# Designing a minibinder for a bacterial acyl-CoA thioesterase

Target, a bacterial acyl-CoA thioesterase: MEGFNFVVPVEVRFRDLDLLGHVNNAVIITYLETARIRYRMALMETTSLADVGLILAEVTCTYRSPAYYGEVLEVGVRVSEIGNKSFVMEYRIEEQKTRRLVATARSVQVAYDYEHQQTVPLSDEFIARAEALEGRPLRRSAS

Starting binder: GLEHLSLFELMALLAKEFGLYFSFGYDDDGDFKFVFRPSPDDDYDPDAYTDEDVNKFVKYQKKFFKKYFGGDDEAFEAFRLFLQ

Predicted structure:
């Protein structure tokens, strides 16, 4: 998938369909979640990094075409921009065989310590790993 | 019951209950979209959120979960995964 270094395949299940035989639009959001979680697991390899939570502050999803039972959807996910305690992810969903565009999406996450009930800055390790995976600087420029 | 709510239904209930922005349908440009965010403004800065702002949102998530799911741990985990 062009422009995405990390791609997650998702098989459409029968239970994912609405009454019209299309994947329910809410279920598409859960496919984004699956890809976001797998991206984070691949990026961060230690339990200590998994102890810092994320708050999903924004989700925007634009639906371009329906998906159907028996299709495999490829969910490309990437970090596009990193702030101090927040980062933006972008998503593209294509059907695997035809390359049909199913959806594009964007999400914003805020780093949050559930134990101490406070937002926290993103670690330098997270930022460095994300930049290595994406192959470019991601920090919002100050200059 | 509420234990079988779709993800969209949960997001809509959360947005309506706590004054968050939720939109599902065609926008002014004709694009079919789902939108969930803290404000109707699309130029907000998530780095400007204070601990108090985010704690209020987390508190409302916990209060919403208790109100609609009665403390079911499995349903709470599904809800929490939405918020990751």
């Amino acid at each position: 998938m062009e422009g995405f270094n990390f791609v997650v395949p998702v098989e459409v299940r029968f239970r994912d369909l609405d009454l019209l035989g299309h994947v329910n639009n809410a279920v598409i959001i859960t496919y984004l979640e699956t890809a976001r979680i797998r991206y984070r697991m691949a990026l961060m390899e230690t339990t200590s990094l998994a102890d810092v939570g994320l708050i999903l502050a924004e989700v925007t999803c634009t639906y371009r075409s329906p998906a159907y039972y028996g299709e495999v959807l490829e969910v490309g996910v990437r970090v596009s921009e990193i702030g101090n305690k927040s980062f933006v992810m972008e998503y593209r969903i294509e059907e695997q065989k035809t390359r049909r565009l199913v959806a594009t999406a964007r999400s914003v996450q805020v780093a949050y310590d559930y134990e101490h009930q406070q937002t926290v800055p993103l670690s330098d390790e997270f930022i460095a790993r994300a930049e290595a995976l994406e192959g470019r600087p991601l920090r919002r420029s100050a200059s | 019951g509420l234990e079988h709510l779709s993800l969209f239904e949960l997001m809509a209930l959360l947005a309506k209950e706590f004054g968050l922005y939720f939109s599902f349908g065609y926008d002014d440009d004709g694009d079919f979209k789902f939108v969930f965010r803290p404000s109707p403004d699309d130029d907000y800065d998530p780095d400007a959120y204070t601990d108090e702002d985010v704690n209020k949102f987390v508190k409302y998530q916990k209060k919403f979960f208790k109100k609609y799911f009665g403390g079911d741990d499995e349903a709470f985990e599904a809800f929490r995964l939405f918020l990751q």

Every structure and binding outcome here is a computed prediction rather than a measurement.

## Trial 1

The starting binder is the first reference, the best design so far. What if it takes valine in place of Phe8 and phenylalanine in place of Arg37?

Result: The variant is predicted to bind much worse, with no reliable pose. In the reference, Phe8 in helix 1 lies against target Asn25, Ala26 and Ile29, while Arg37 in strand 2 rests on target Glu58. Lost bulk, lost positive charge or both could be responsible.

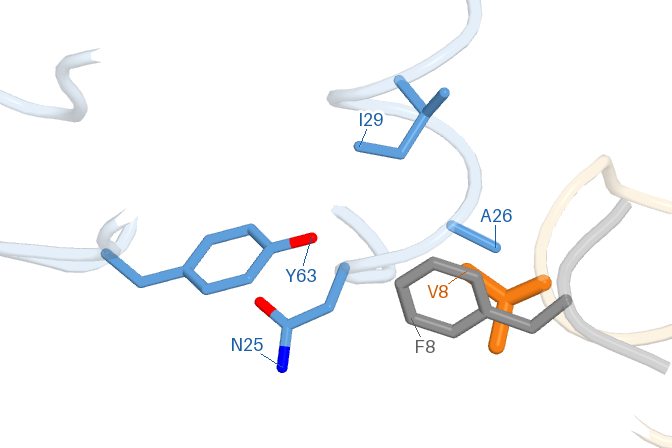
Valine (orange) in place of Phe8 (gray), overlaid on the earlier pose, with target Asn25, Ala26, Ile29 and Tyr63 in blue. In every panel, a dashed line is a polar contact in that particular model; the text counts only contacts that most of the models share.

## Trial 2

What about tryptophan in place of Arg37 and threonine in place of Asp51?

Result: Predicted binding is much worse, and no convincing complex forms. The binder's Asp51, in helix 2, had hydrogen-bonded to the backbone and side chain of target Thr119. Threonine may not reproduce those bonds, and tryptophan offers target Glu58 no opposite charge.

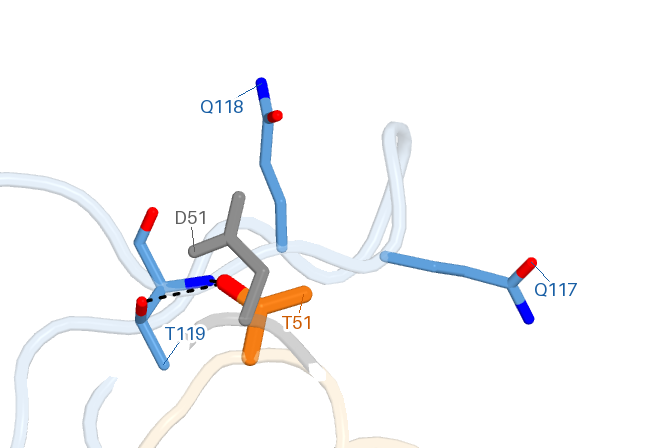
Threonine in place of Asp51, with target Gln117, Gln118 and Thr119.

## Trial 3

How do glutamine in place of Asp47 and tryptophan in place of Gln84 fare?

Result: The pair is predicted to bind worse. Asp47, in a loop, had hydrogen-bonded to the target backbone from Asn84 to Ser86 and formed a salt bridge with Arg140. Longer, neutral glutamine keeps only a bond to the Ser86 side chain. At the binder's tail, tryptophan trades a bond to target Arg40 for contact with Leu54.

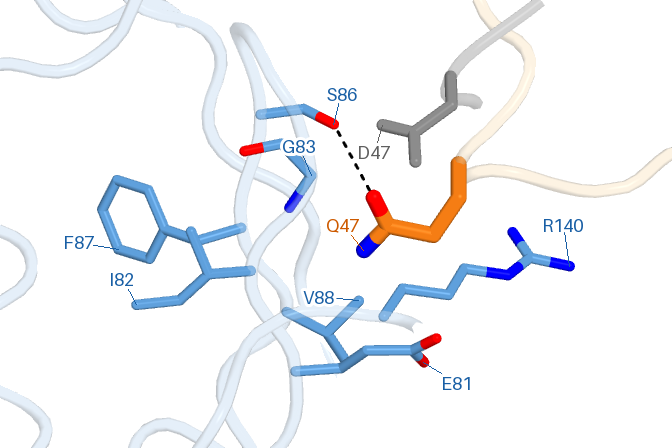
Glutamine in place of Asp47, old binder overlaid on the new pose, with target Ser86, Val88 and Arg140.

## Trial 4

What follows from glutamate in place of Arg37 and leucine in place of Tyr44?

Result: This design is predicted to bind much worse, and its placement is uncertain. Both original residues touched target Glu58. Glutamate could repel it, and leucine cannot make the hydrogen bond that Tyr44 supplied from its loop.

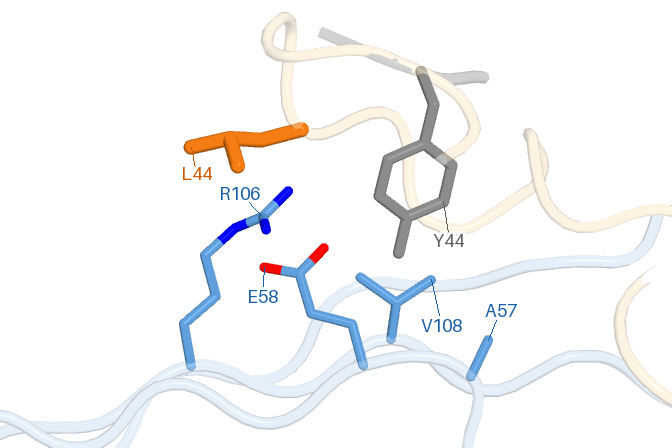
Leucine in place of Tyr44, overlaid on the earlier pose, with target Ala57, Glu58, Arg106 and Val108.

## Trial 5

What happens with leucine in place of Arg37 and phenylalanine in place of Leu81?

Result: Much worse binding is predicted, again without a dependable pose. Leu81, in helix 3, only grazed target Glu33 and Ile37. All four variants lacking Arg37 lose the pose, suggesting that its charge near target Glu58 matters, though each carries a second swap.

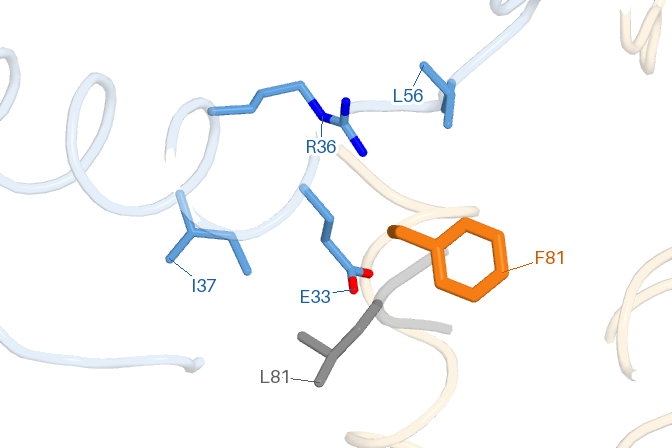
Phenylalanine in place of Leu81, with target Glu33, Arg36, Ile37 and Leu56.

## Trial 6

What does phenylalanine in place of Pro46 do?

Result: It is predicted to bind better and becomes the reference. The loop proline touched only target Ser86 and Val108. Phenylalanine keeps both, reaches Glu81, Ile82, Gly83, Phe87, Val88 and Arg140, and adds a backbone hydrogen bond to Ser86. The large nonpolar ring probably fills space that proline left empty.

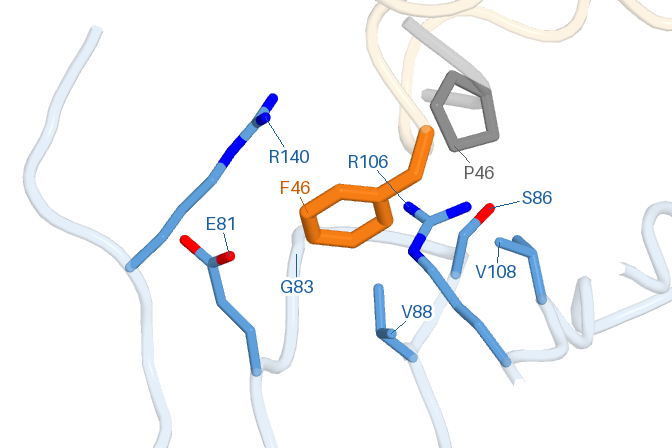
Phenylalanine in place of Pro46, with target Glu81, Ser86, Val88, Val108 and Arg140.

## Trial 7

How does the binder respond to aspartate in place of Pro38 and leucine in place of Val54?

Result: It is predicted to bind worse. Leucine in helix 2 meets the same target residues as valine: Ile55, Val110, Tyr112 and Thr119. Aspartate gives up the loop proline's faint contact with target Ala57 and Glu58, possibly through repulsion. The pose shifts, breaking the backbone pairing of binder Phe32 with target Tyr63.

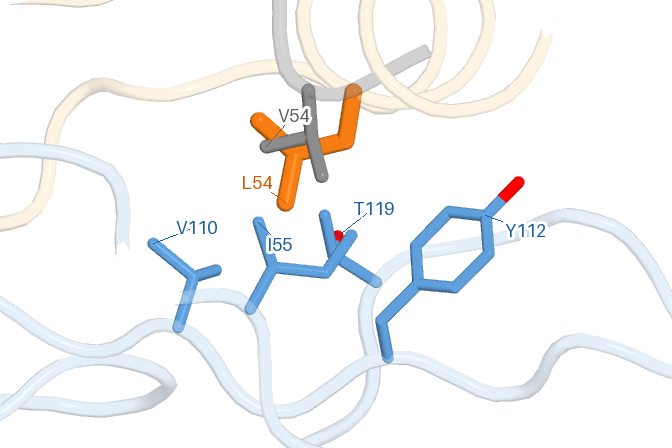
Leucine in place of Val54, with target Ile55, Val110, Tyr112 and Thr119.

## Trial 8

What is the effect of aspartate in place of His4 and lysine in place of Phe76?

Result: Predicted binding is worse. His4, near the binder's start, touched target Asn24, whereas aspartate makes no lasting contact. Neither residue at position 76, in helix 3, steadily meets the target, so the contacts explain little.

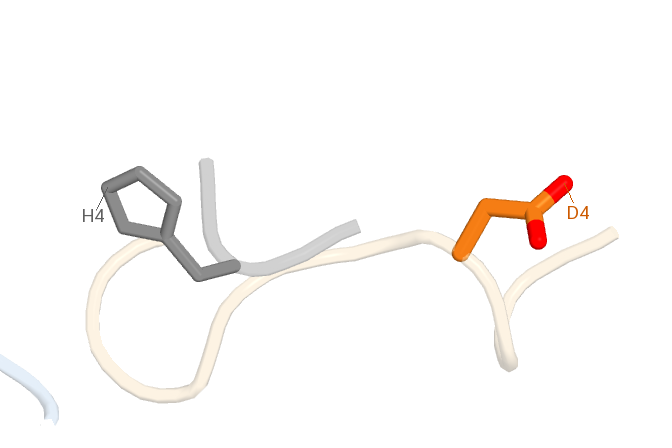
Aspartate in place of His4, old binder overlaid on the new pose, with no target residue near enough to show.

## Trial 9

What comes of asparagine in place of Phe36?

Result: This single swap is predicted to bind much worse. The position's backbone hydrogen bond moves from target Val59 to Ala57, and binder Phe34 loses target Ile29 and Tyr63. The ring may have held strand 2 in line with the target's strand, which a small polar side chain does less well.

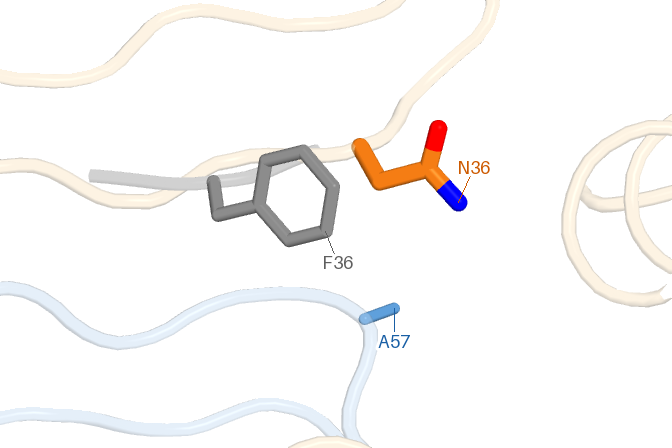
Asparagine in place of Phe36, old binder overlaid on the new pose, with target Ala57.

## Trial 10

What if the binder has glutamine in place of Lys33 and tyrosine in place of Phe46?

Result: The variant is predicted to bind worse. Glutamine in strand 2 adds a hydrogen bond to target Thr62. Tyrosine, however, leaves the site around target Val88 and bonds to Glu58, which binder Tyr49 releases. Its hydroxyl may suit phenylalanine's site poorly.

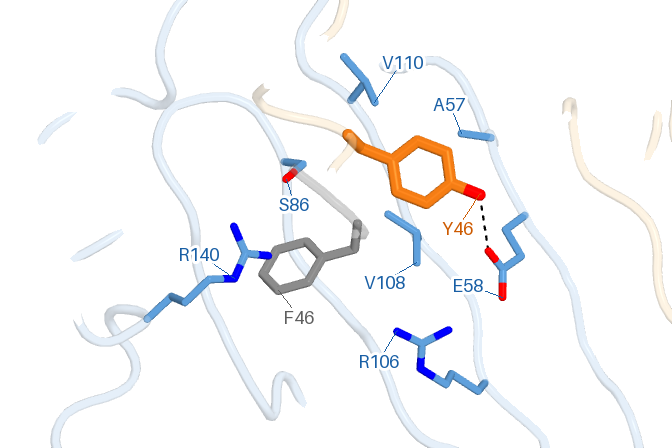
Tyrosine in place of Phe46, with target Ala57, Glu58, Ser86 and Val108.

## Trial 11

How do serine in place of Phe34 and tryptophan in place of Gln61 perform?

Result: Together they are predicted to bind better, giving a new reference. Serine in strand 2 keeps the backbone pairing with target Cys61 and hydrogen-bonds to Tyr63. It loses target Ile29 and Val59, which binder Leu7 and Met11 now touch, perhaps using the freed room. Tryptophan in helix 2, like glutamine, only brushes target Ile55. Neither swap can be credited alone.

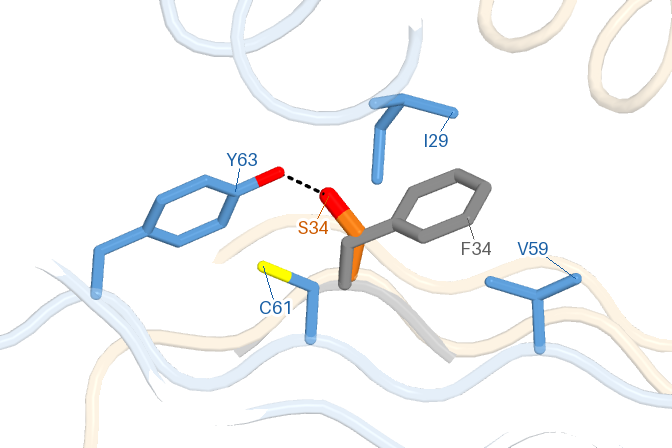
Serine in place of Phe34, with target Ile29, Val59, Cys61 and Tyr63.

## Trial 12

What does lysine in place of Leu7 bring?

Result: Worse binding is predicted. Leucine in helix 1 lay against target Ile29 and Glu33. Lysine forms a salt bridge with Glu33 but leaves Ile29 and sits near the positive Arg36. Repulsion and lost nonpolar contact probably outweigh the bridge.

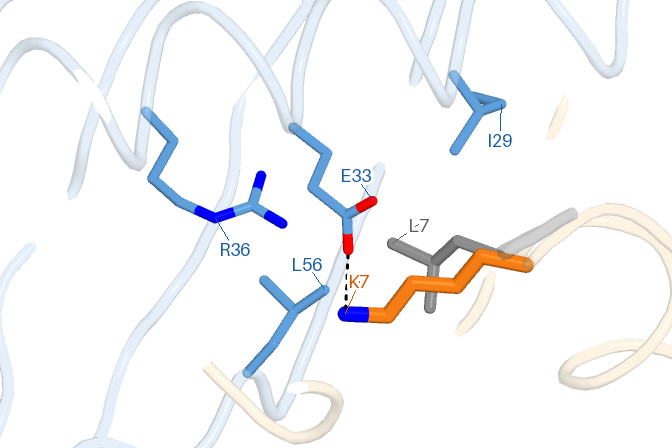
Lysine in place of Leu7, with target Ile29, Glu33, Arg36 and Leu56.

## Trial 13

What about asparagine in place of Leu5 and proline in place of Phe32?

Result: The pair is predicted to bind much worse. Asparagine gains a hydrogen bond to target Asn24, and proline keeps the backbone bond and contact with target Tyr63. Those contacts do not explain the drop. Proline may distort strand 2, and binder Leu7, Met11 and Phe24 each lose a contact.

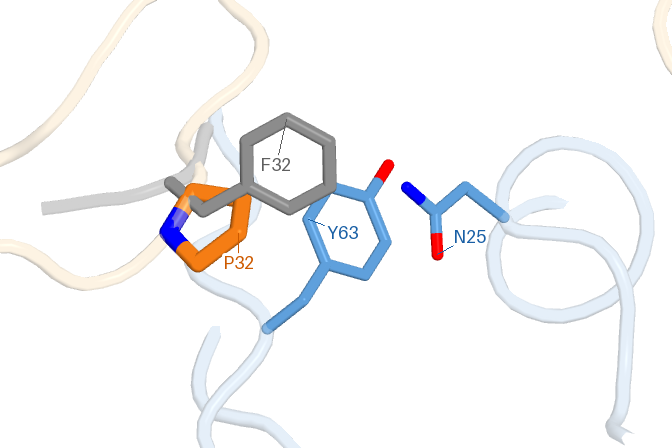
Proline in place of Phe32, with target Asn25 and Tyr63.

## Trial 14

What follows from glutamine in place of Lys33 and methionine in place of Ser34?

Result: This design is predicted to bind better and becomes the reference. Glutamine again hydrogen-bonds to target Thr62. Methionine drops serine's bond to target Tyr63 but covers Ile29, Val59 and Tyr63, preserving the pairing with Cys61. A flexible nonpolar chain plausibly suits this patch, though either swap could supply the gain.

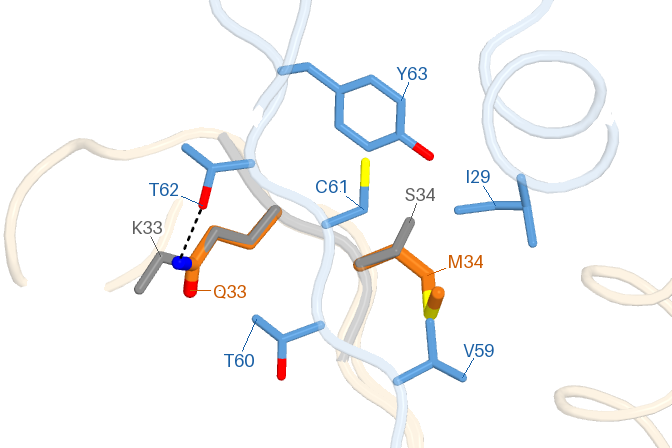
Glutamine in place of Lys33 and methionine in place of Ser34, with target Ile29, Val59, Cys61, Thr62 and Tyr63.

## Trial 15

How do glutamine in place of Leu81 and asparagine in place of Gln84 fare?

Result: They are predicted to bind worse. By now Leu81 rests on target Leu49 and Asp51, and Gln84 hydrogen-bonds to the target backbone at Ala50, Val52, Gly53 and Leu54. Polar glutamine at 81 makes only faint contact, and asparagine loses all four bonds, probably being too short.

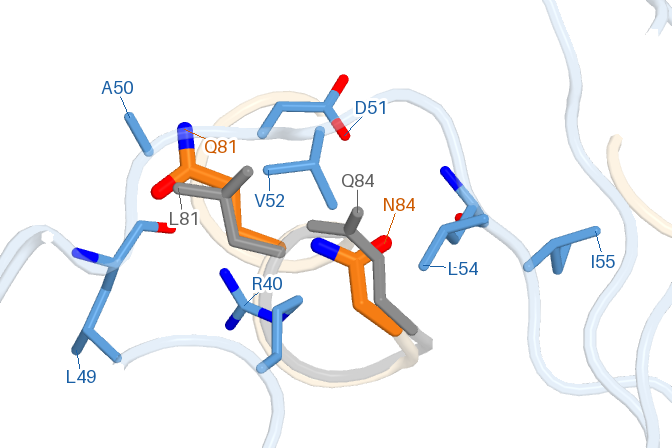
Glutamine in place of Leu81 and asparagine in place of Gln84, with target Arg40, Leu49, Val52 and Leu54.

## Trial 16

What happens with valine in place of Thr50 and asparagine in place of Asp51?

Result: Predicted binding is much worse. Loop position 50 scarcely meets the target with either residue. Asparagine loses both of aspartate's hydrogen bonds to target Thr119, and binder Phe46 sheds several contacts. With trial 2, this suggests the carboxylate matters, although neither trial isolates it.

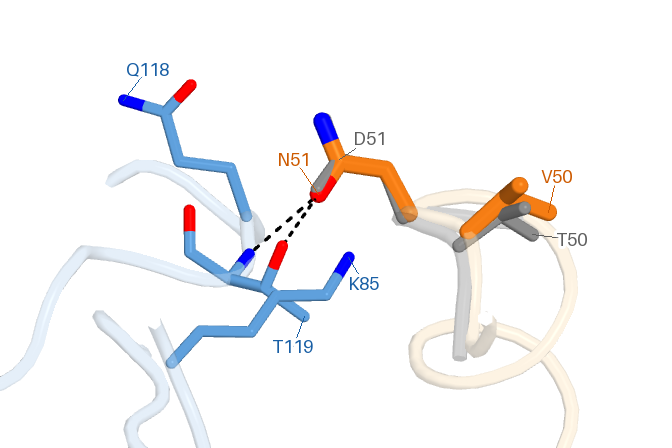
Valine in place of Thr50 and asparagine in place of Asp51, with target Lys85, Gln118 and Thr119.

## Trial 17

What is the effect of serine in place of Asn55?

Result: It is predicted to bind about as well, and the reference stays. Serine in helix 2 keeps the hydrogen bonds to target Tyr112 and the Gln117 backbone, losing some packing against Gln117. Either small polar residue seems adequate.

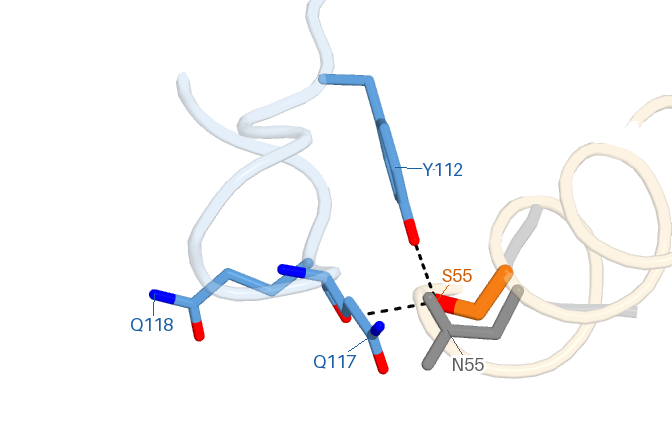
Serine in place of Asn55, with target Tyr112, Gln117 and Gln118.

## Trial 18

What does serine in place of Asp45 do?

Result: Predicted binding is essentially unchanged, so the reference stays. The loop's salt bridge with target Arg140 becomes a hydrogen bond, suggesting that charge is optional here.

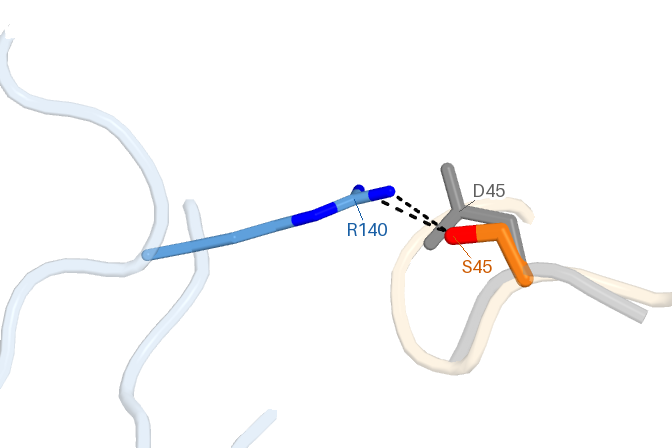
Serine in place of Asp45, with target Arg140.

## What the target wants

The best design comes from trial 14 and is predicted to bind much better than the start, with a confidently modelled interface. It carries Gln33, Met34, Phe46 and Trp61.

Final binder: GLEHLSLFELMALLAKEFGLYFSFGYDDDGDFQMVFRPSPDDDYDFDAYTDEDVNKFVKYWKKFFKKYFGGDDEAFEAFRLFLQ

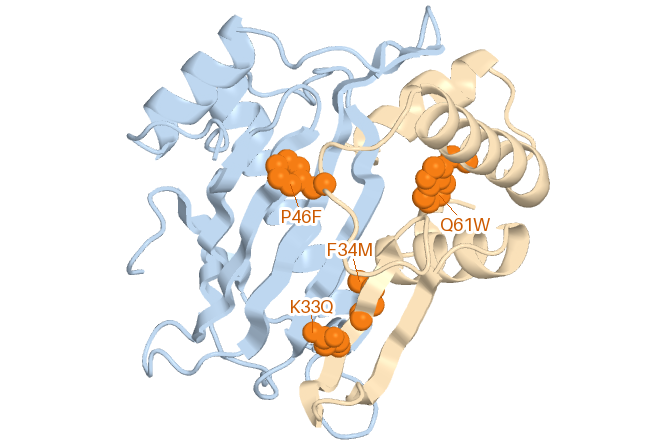
The final complex, with the target pale blue, the binder pale orange and side chains changed from the start as orange spheres.

The predictions favor a binder strand paired with target Val59, Cys61 and Tyr63, with phenylalanine kept at binder position 36. They favor phenylalanine at 46, against target Val88 and Val108, and nonpolar leucine at 7, against target Ile29. Single swaps support all three choices.

Paired swaps more tentatively favor glutamine at 33, methionine at 34, arginine at 37 beside target Glu58, and leucine at 81. They also favor aspartates at 47 and 51 and glutamine at 84, each hydrogen-bonding to the target backbone. Serine is tolerated at 45 or 55.

The predictions argue against asparagine at 36 and lysine at 7, near target Arg36, and less certainly against proline at 32, tyrosine at 46 and any of the tested replacements for Arg37 or Asp51.